Side-chain replacements in a minibinder against phosphoribosyl-ATP diphosphatase

A phenylalanine in the C-terminal tail of bacterial phosphoribosyl-ATP diphosphatase is the landmark of this binding site, which also takes in a short helix and a loop from earlier in the chain. Facing it is a helical minibinder of 80 residues. However plausible they seem, the structures and binding effects described here are all computed, with none measured.

Target sequence: MNDHQKKVKEFMAVFGQSAPESFSPEVFPGILRVSLIEEEAKEFRAAVAAQDWVEVVDAICDLLYVTYGAAVALGVDIEPFFSEVHRSNMSKLDKGRPIYRADGKVIKSSDWSPPDILGLLADQTDVPFPSLP

Starting binder: MTKEELMEKVTEMVDNPENIVDISKEVIKKADDIDKAYKELLETAKEVLSEKGLSDEEIFRHLKIIYVMWRIALVQLAAE

In silico complex, binder last:
């Protein structure tokens, strides 16, 4: 778990917010976590529109804070997932080169592979059954 | 659900991991006892994976994936 998520987990523990130790979609506070991310995204948009560059930097940090908060509330160590998403994004290269759409968006190459989110979730999940032969 | 139907569903799960949640929902909806249905599903999955010649470690990893997706299926059904 990286230092950012550790700090957010500490905050959530001190303020009595749900921070399960393992993948726990059953208790995820979806309404709250969506609301927190949307609120900070709105603050970021407003800061950019106002060209308030100090507030833009603050809003970036607040977005990171609430996004790590969603990972803590889900019981997921997000760092391995972020690395796998990065690997997947970098697999968009066609023979070592990026491919662009007219609007500047990176598009998939034939060598692209999706991130293995499910495998990583399984790796972080404690199971109620013993290891079997 | 019959043993043959369960074997077919489990074979589909193993071959198409993206379908595990939807298949799990089908099994849950037909079950009289969800916990029993889950245990039968896992035992059937062990049989199917063993017949494919997977190692014990590979089988265990697949059973963990099925467990994660079963939990997601339960959460999704509770939200419907």
């Amino acid at each position: 778990m990286n230092d950012h998520q550790k700090k957010v987990k500490e905050f959530m523990a001190v303020f009595g917010q749900s921070a399960p130790e393992s993948f726990s979609p059953e208790v995820f506070p979806g309404i709250l976590r969506v609301s927190l991310i949307e609120e900070e995204a709105k603050e970021f948009r407003a800061a950019v529109a106002a060209q308030d560059w100090v507030e833009v930097v603050d809003a970036i940090c607040d977005l990171l804070y609430v996004t790590y908060g969603a990972a803590v509330a889900l019981g997921v160590d997000i760092e391995p997932f972020f690395s796998e998403v990065h690997r997947s994004n970098m697999s968009k290269l066609d023979k070592g080169r990026p491919i662009y759409r007219a609007d500047g968006k990176v598009i998939k190459s034939s060598d692209w592979s999706p991130p293995d989110i499910l495998g990583l979730l399984a790796d972080q999940t404690d199971v109620p059954f013993p290891s079997l032969p | 659900m019959t043993k043959e139907e369960l074997m077919e569903k489990v074979t589909e799960m193993v071959d198409n991991p993206e379908n595990i949640v939807d298949i799990s929902k089908e099994v849950i909806k037909k079950a009289d006892d969800i916990d029993k249905a889950y245990k039968e599903l896992l035992e059937t999955a062990k049989e199917v994976l063993s017949e494919k010649g997977l190692s014990d470690e590979e089988i265990f990893r697949h059973l963990k994936i099925i467990y994660v997706m079963w939990r997601i299926a339960l959460v999704q059904l509770a939200a419907e």

The binder's fourth helix runs from Phe129 in the target's tail, past Leu118 in the short helix, to the loop bearing Phe23 and Glu26. Its third helix also meets the tail. Each round makes one replacement in the parent sequence, meaning the best design so far.

Q: Round 1 makes F60Y in the binder's fourth helix, where Phe60 rests against target Val127 and Phe129. Is this variant worth pursuing for binding?

A: Not for binding, which is predicted to be about unchanged, so the parent sequence stays. Tyr60 lies against target Leu132 instead, perhaps trading one nonpolar contact surface for a comparable one.

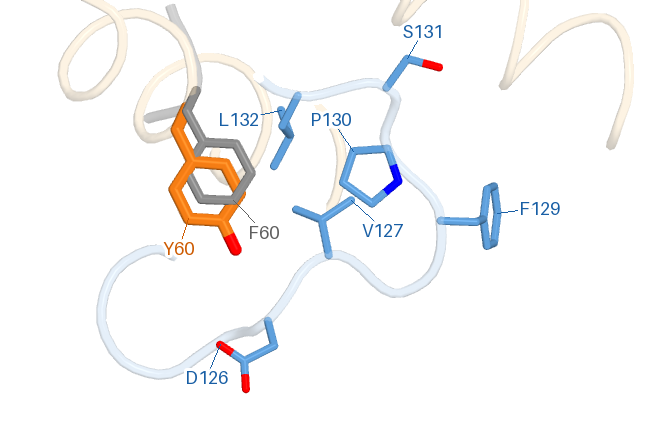
F60Y, with the old side chain in gray, the new one in orange, and target residues including Val127, Phe129 and Leu132 in blue. Only one of the repeated predictions is pictured each time, with dashes for its possible hydrogen bonds; the text counts only contacts that most of the models share.

Q: Binder Val68, in the fourth helix, nestles among target Phe23, Leu118, Leu121 and Thr125. Is the V68A variant a stronger or weaker binder than the parent sequence?

A: Neither, as it is modelled about on par, and valine stays. Ala68 only grazes target Phe23 and Thr125. Binder Ile59 gains contact with target Leu132, while binder Arg71 stops leaning on target Phe23. The gain may offset the losses.

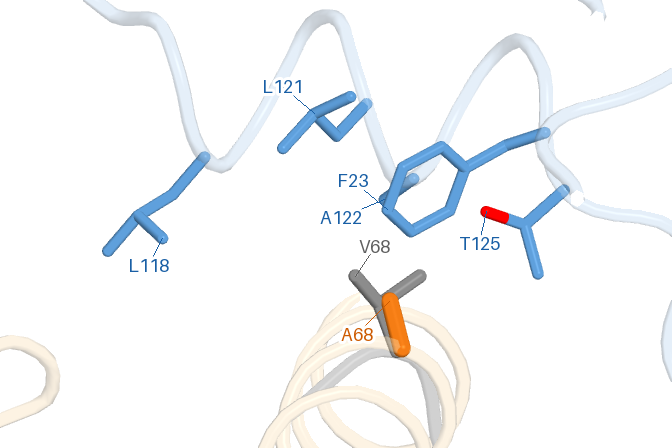
V68A among target Phe23, Leu118, Leu121, Ala122 and Thr125.

Q: Binder Arg71, a turn further along, lies against target Phe23, hydrogen-bonds to its backbone and forms a salt bridge with target Glu26. Does the R71Y variant bind less or more avidly than the parent sequence?

A: Less avidly, by prediction, so arginine stays. Tyr71 cannot be placed reliably. A neutral ring cannot form the salt bridge, which probably contributes to the loss.

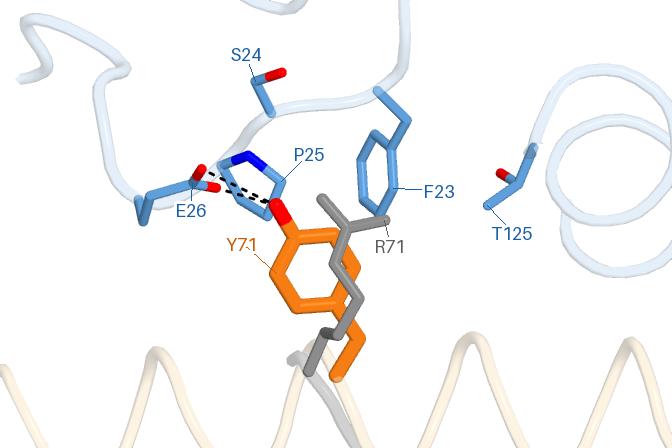
R71Y beside target Phe23, Ser24, Pro25 and Glu26.

Q: Binder Val75, late in the fourth helix, touches target Pro25 and Glu26. Were the binder to carry V75K, how would it fare relative to the parent sequence?

A: Likely worse, and the replacement is dropped. No dependable geometry emerges for Lys75, so contacts cannot explain the result. A nearby glutamate evidently does not guarantee that a positive charge helps.

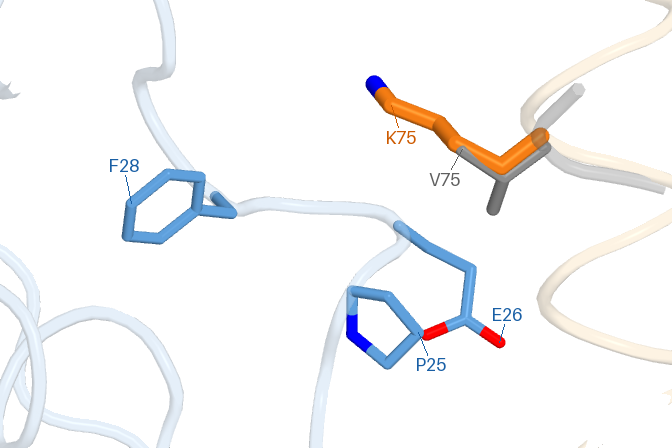
V75K beside target Pro25, Glu26 and Phe28.

Q: Binder Lys46, in the third helix, rests on target Leu132. Suppose you are deciding whether to order the K46R variant. Does it bind better or worse than the parent sequence?

A: Better; predicted binding improves, and K46R is carried forward. Arg46 hydrogen-bonds to the backbone of target Pro130 and lies against Pro133, while binder Asp56 takes up contact with target Leu132. Arginine's longer reach and broad hydrogen-bonding group may help secure the end of the tail.

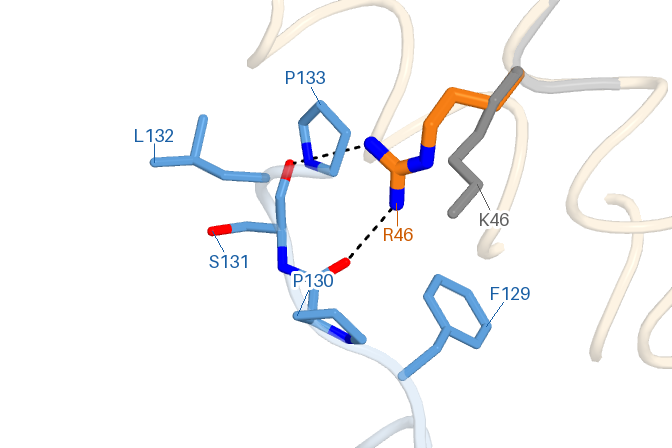
K46R near target Pro130, Leu132 and Pro133, with the old binder laid onto the new pose.

Q: Binder Ile72, in the fourth helix, sits against target Phe23. If we make I72R, do we lose affinity?

A: Yes, predicted affinity falls sharply, and isoleucine stays. The arginine's position is uncertain, but a long, charged side chain is plausibly a poor substitute for a compact hydrophobic one against this ring.

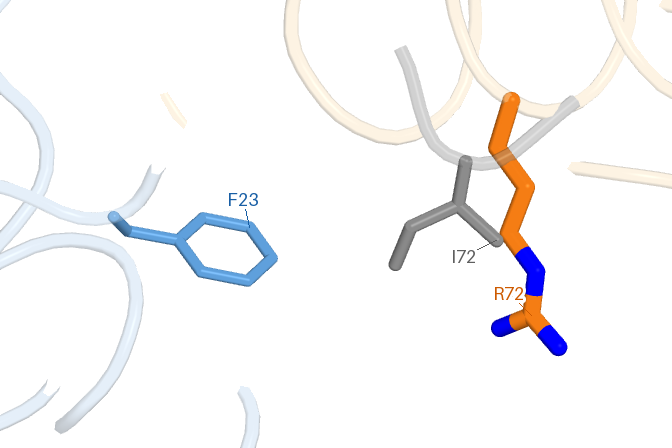
I72R beside target Phe23.

Q: Binder Lys52, in the third helix, has no consistent contact with the target. Is the K52I variant worth pursuing for binding?

A: No, it is predicted to bind worse and is set aside. Ile52 finds no lasting partner either. Binder Lys64 gains a hydrogen bond to the backbone of target Thr125, but binder Asp56 leaves target Leu132, and binder Phe60 leaves target Pro130 and Ser131. The effect seems indirect, perhaps a shift in how the tail sits.

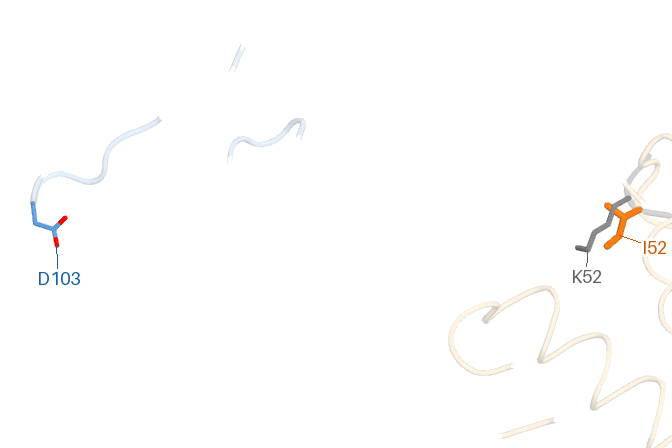
K52I shown with target Asp103.

Q: R71D replaces the binder arginine that engages target Phe23 and pairs with Glu26. Is this variant a stronger or weaker binder than the parent sequence?

A: Much weaker in the prediction, so arginine stays. Asp71 has no trustworthy placement. Like tyrosine, it cannot pair with target Glu26 by charge, and it may also repel that residue, which would fit the larger penalty.

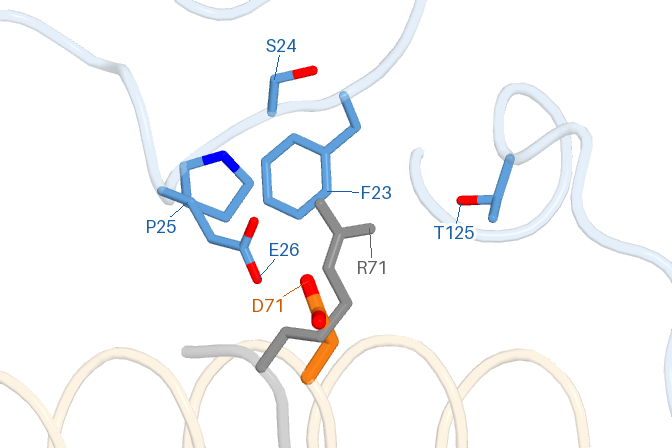
R71D beside target Phe23, Ser24, Pro25 and Glu26.

Q: V75K comes up again, now in a binder carrying Arg46, with Val75 still against target Pro25 and Glu26. Does it bind less or more avidly than the parent sequence?

A: Far less avidly, as computed, and valine is kept. The lysine's position is again unresolved. One possibility is that its charge disturbs the neighbouring pair of binder Arg71 and target Glu26.

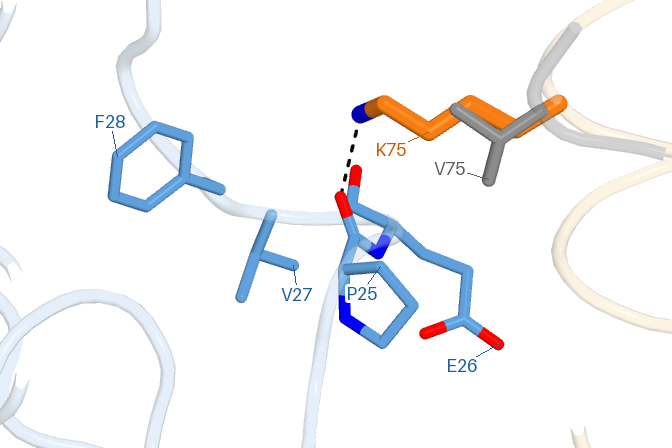
V75K beside target Pro25, Glu26, Val27 and Phe28.

Q: Binder Tyr38, in the third helix, just brushes target Phe129. Were the binder to carry Y38F, how would it fare relative to the parent sequence?

A: It is expected to fare better, and Y38F is carried forward. Phe38 touches target Phe129 just as lightly, so the contacts do not explain the gain. Removing the hydroxyl may suit nonpolar surroundings.

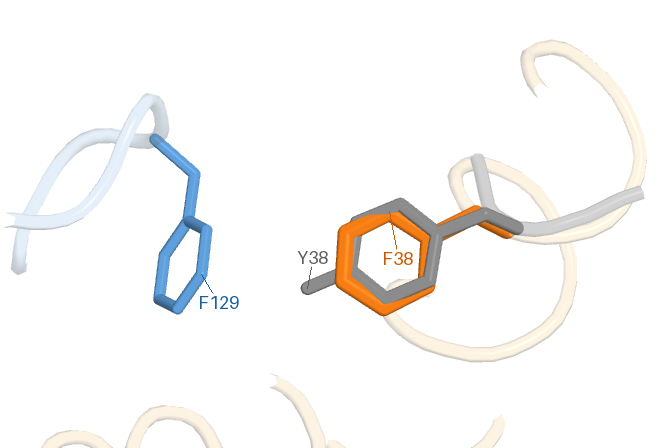
Y38F near target Phe129.

Q: Binder Leu63, in the fourth helix, presses on target Phe129. For someone weighing an order of the L63W variant, does it bind better or worse than the parent sequence?

A: Worse; modelled binding drops, and leucine stays. Trp63 still meets target Phe129, and binder Phe38 now settles against that ring too. However, binder Arg46 loses its hydrogen bond to target Pro130, and binder Phe60 loses target Val127. The bulky indole may nudge the tail away from its other partners.

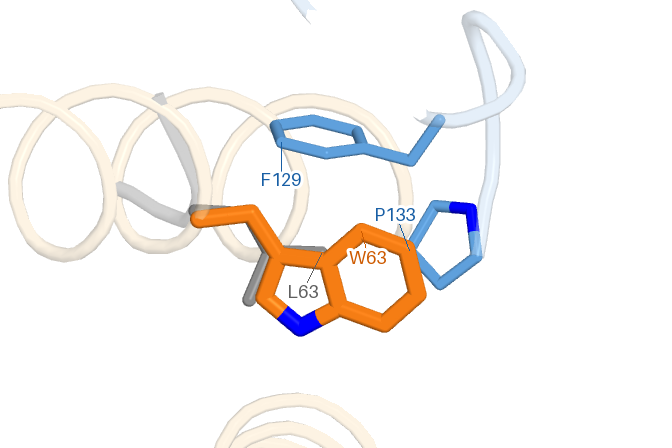
L63W with target Phe129 and Pro133.

Q: In the current parent sequence, binder Phe60 spans target Val127, Phe129, Pro130 and Ser131. If we make F60Y here, do we lose affinity?

A: No, predicted affinity is about the same, and the parent sequence stands. Tyr60 keeps the same partners. Both rounds at this position suggest that the ring does the work and the hydroxyl adds little.

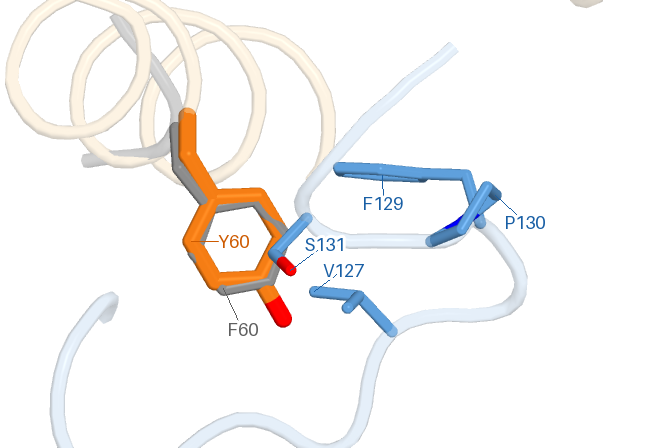
F60Y beside target Val127, Phe129, Pro130 and Ser131.

Q: Binder Val68 now sits among target Leu118, Leu121, Ala122 and Thr125. Is the V68Y variant worth pursuing for binding?

A: No, it is predicted to bind far worse and is discarded. Tyr68 cannot be located with confidence. Since alanine is tolerated here in an earlier round, the likely trouble is too little room for a large ring.

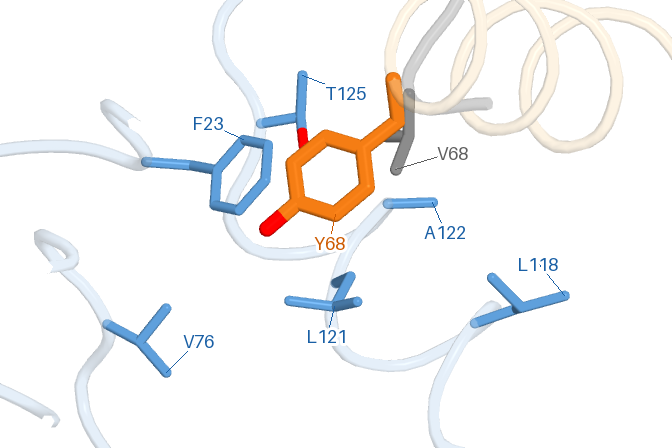
V68Y among target Phe23, Leu118, Leu121, Ala122 and Thr125.

Q: Binder Lys64, in the fourth helix, lies along target Val127 and Phe129. Is the K64N variant a stronger or weaker binder than the parent sequence?

A: Weaker, by prediction, so lysine stays. Asn64 touches target Ala122 and hydrogen-bonds to the backbones of Thr125 and Val127, while binder Tyr67 gains target Asp126. Yet binder Arg46 loses target Pro130 and Pro133, and binder Asp56 loses target Leu132. The new local bonds appear not to repay a looser hold on the tail's end.

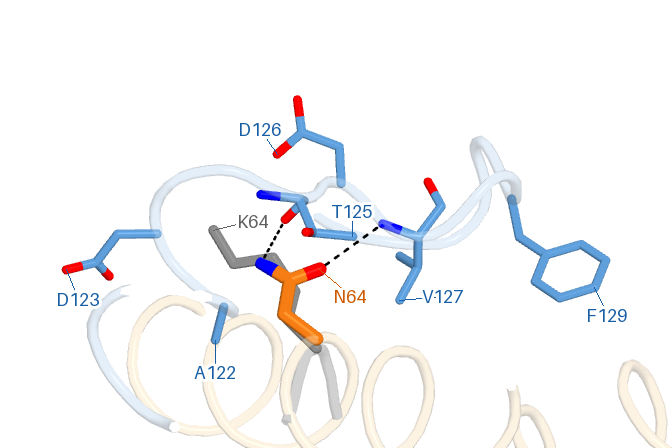
K64N near target Ala122, Thr125, Val127 and Phe129.

Q: V75Q replaces the binder valine that rests on target Pro25 and Glu26. Can you tell whether this variant binds less or more avidly than the parent sequence?

A: About equally avidly, as modelled, so valine remains. Gln75 keeps both partners. A longer polar side chain can apparently fit, which points to charge as the likelier problem with lysine.

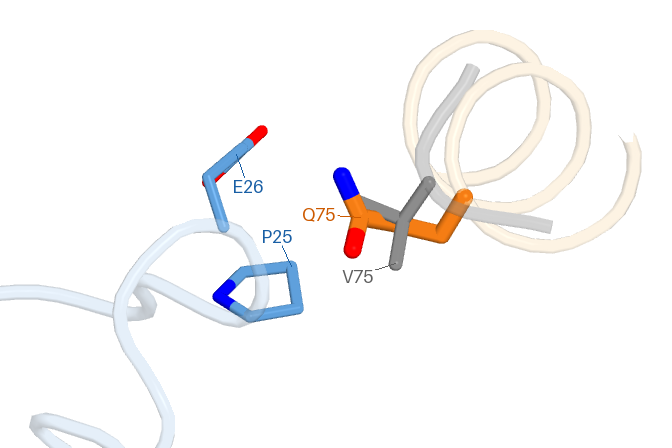
V75Q beside target Pro25 and Glu26.

Q: Binder Met69, in the fourth helix, leans on target Leu118. Were the binder to carry M69A, how would it fare relative to the parent sequence?

A: Far better, according to the prediction, and M69A is kept. Ala69 only skims target Leu118, but binder Ile65 gains contact with target Gly119 and Ala122. Methionine may act as a wedge, whose removal lets the binder and target helices settle together.

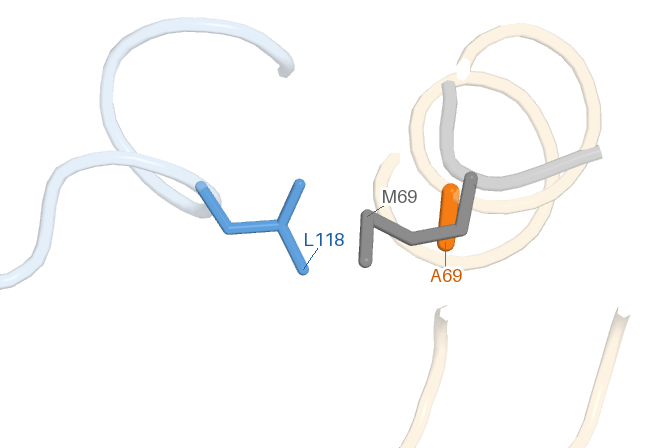
M69A beside target Leu118.

The best design overall carries Y38F, K46R and M69A. It is predicted to bind far better than the starting binder, and its interface is modelled with confidence.

Final binder: MTKEELMEKVTEMVDNPENIVDISKEVIKKADDIDKAFKELLETAREVLSEKGLSDEEIFRHLKIIYVAWRIALVQLAAE

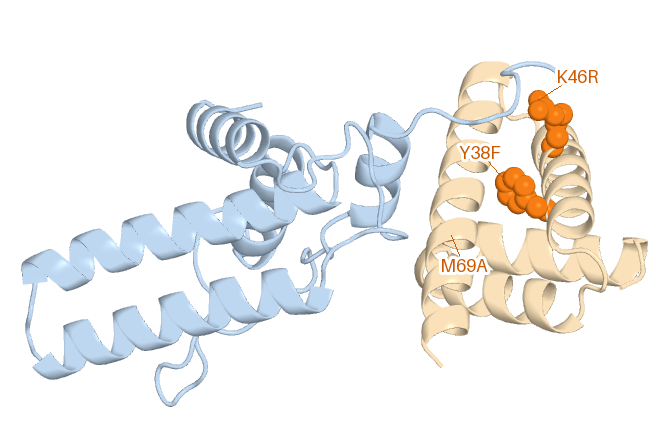
The final complex, with the target in pale blue, the binder in pale orange and the side chains that differ from the start as orange spheres.

Along the target's tail, the predictions favor a nonpolar bed for Phe129, formed by binder Leu42, Phe60, Leu63 and Tyr67. On the binder, position 60 accepts phenylalanine or tyrosine, while 38 prefers phenylalanine to tyrosine, 63 leucine to tryptophan, and 64 lysine to asparagine. Arginine is favored at 46, where it reaches the target backbone, at Ser131 in the final model.

Against the target's short helix, they favor modest side chains: alanine at binder position 69, and valine or alanine rather than tyrosine at 68. Binder Ile65 also lies on this helix and binder Arg61 pairs with target Asp123, though these, like binder Leu42 and Tyr67, are never varied.

At the target loop from Phe23 to Glu26, they favor arginine at binder position 71, hydrophobic isoleucine at 72, and uncharged valine or glutamine at 75. The replacements to avoid there are tyrosine and especially aspartate at 71, and an added positive charge at 72 or 75.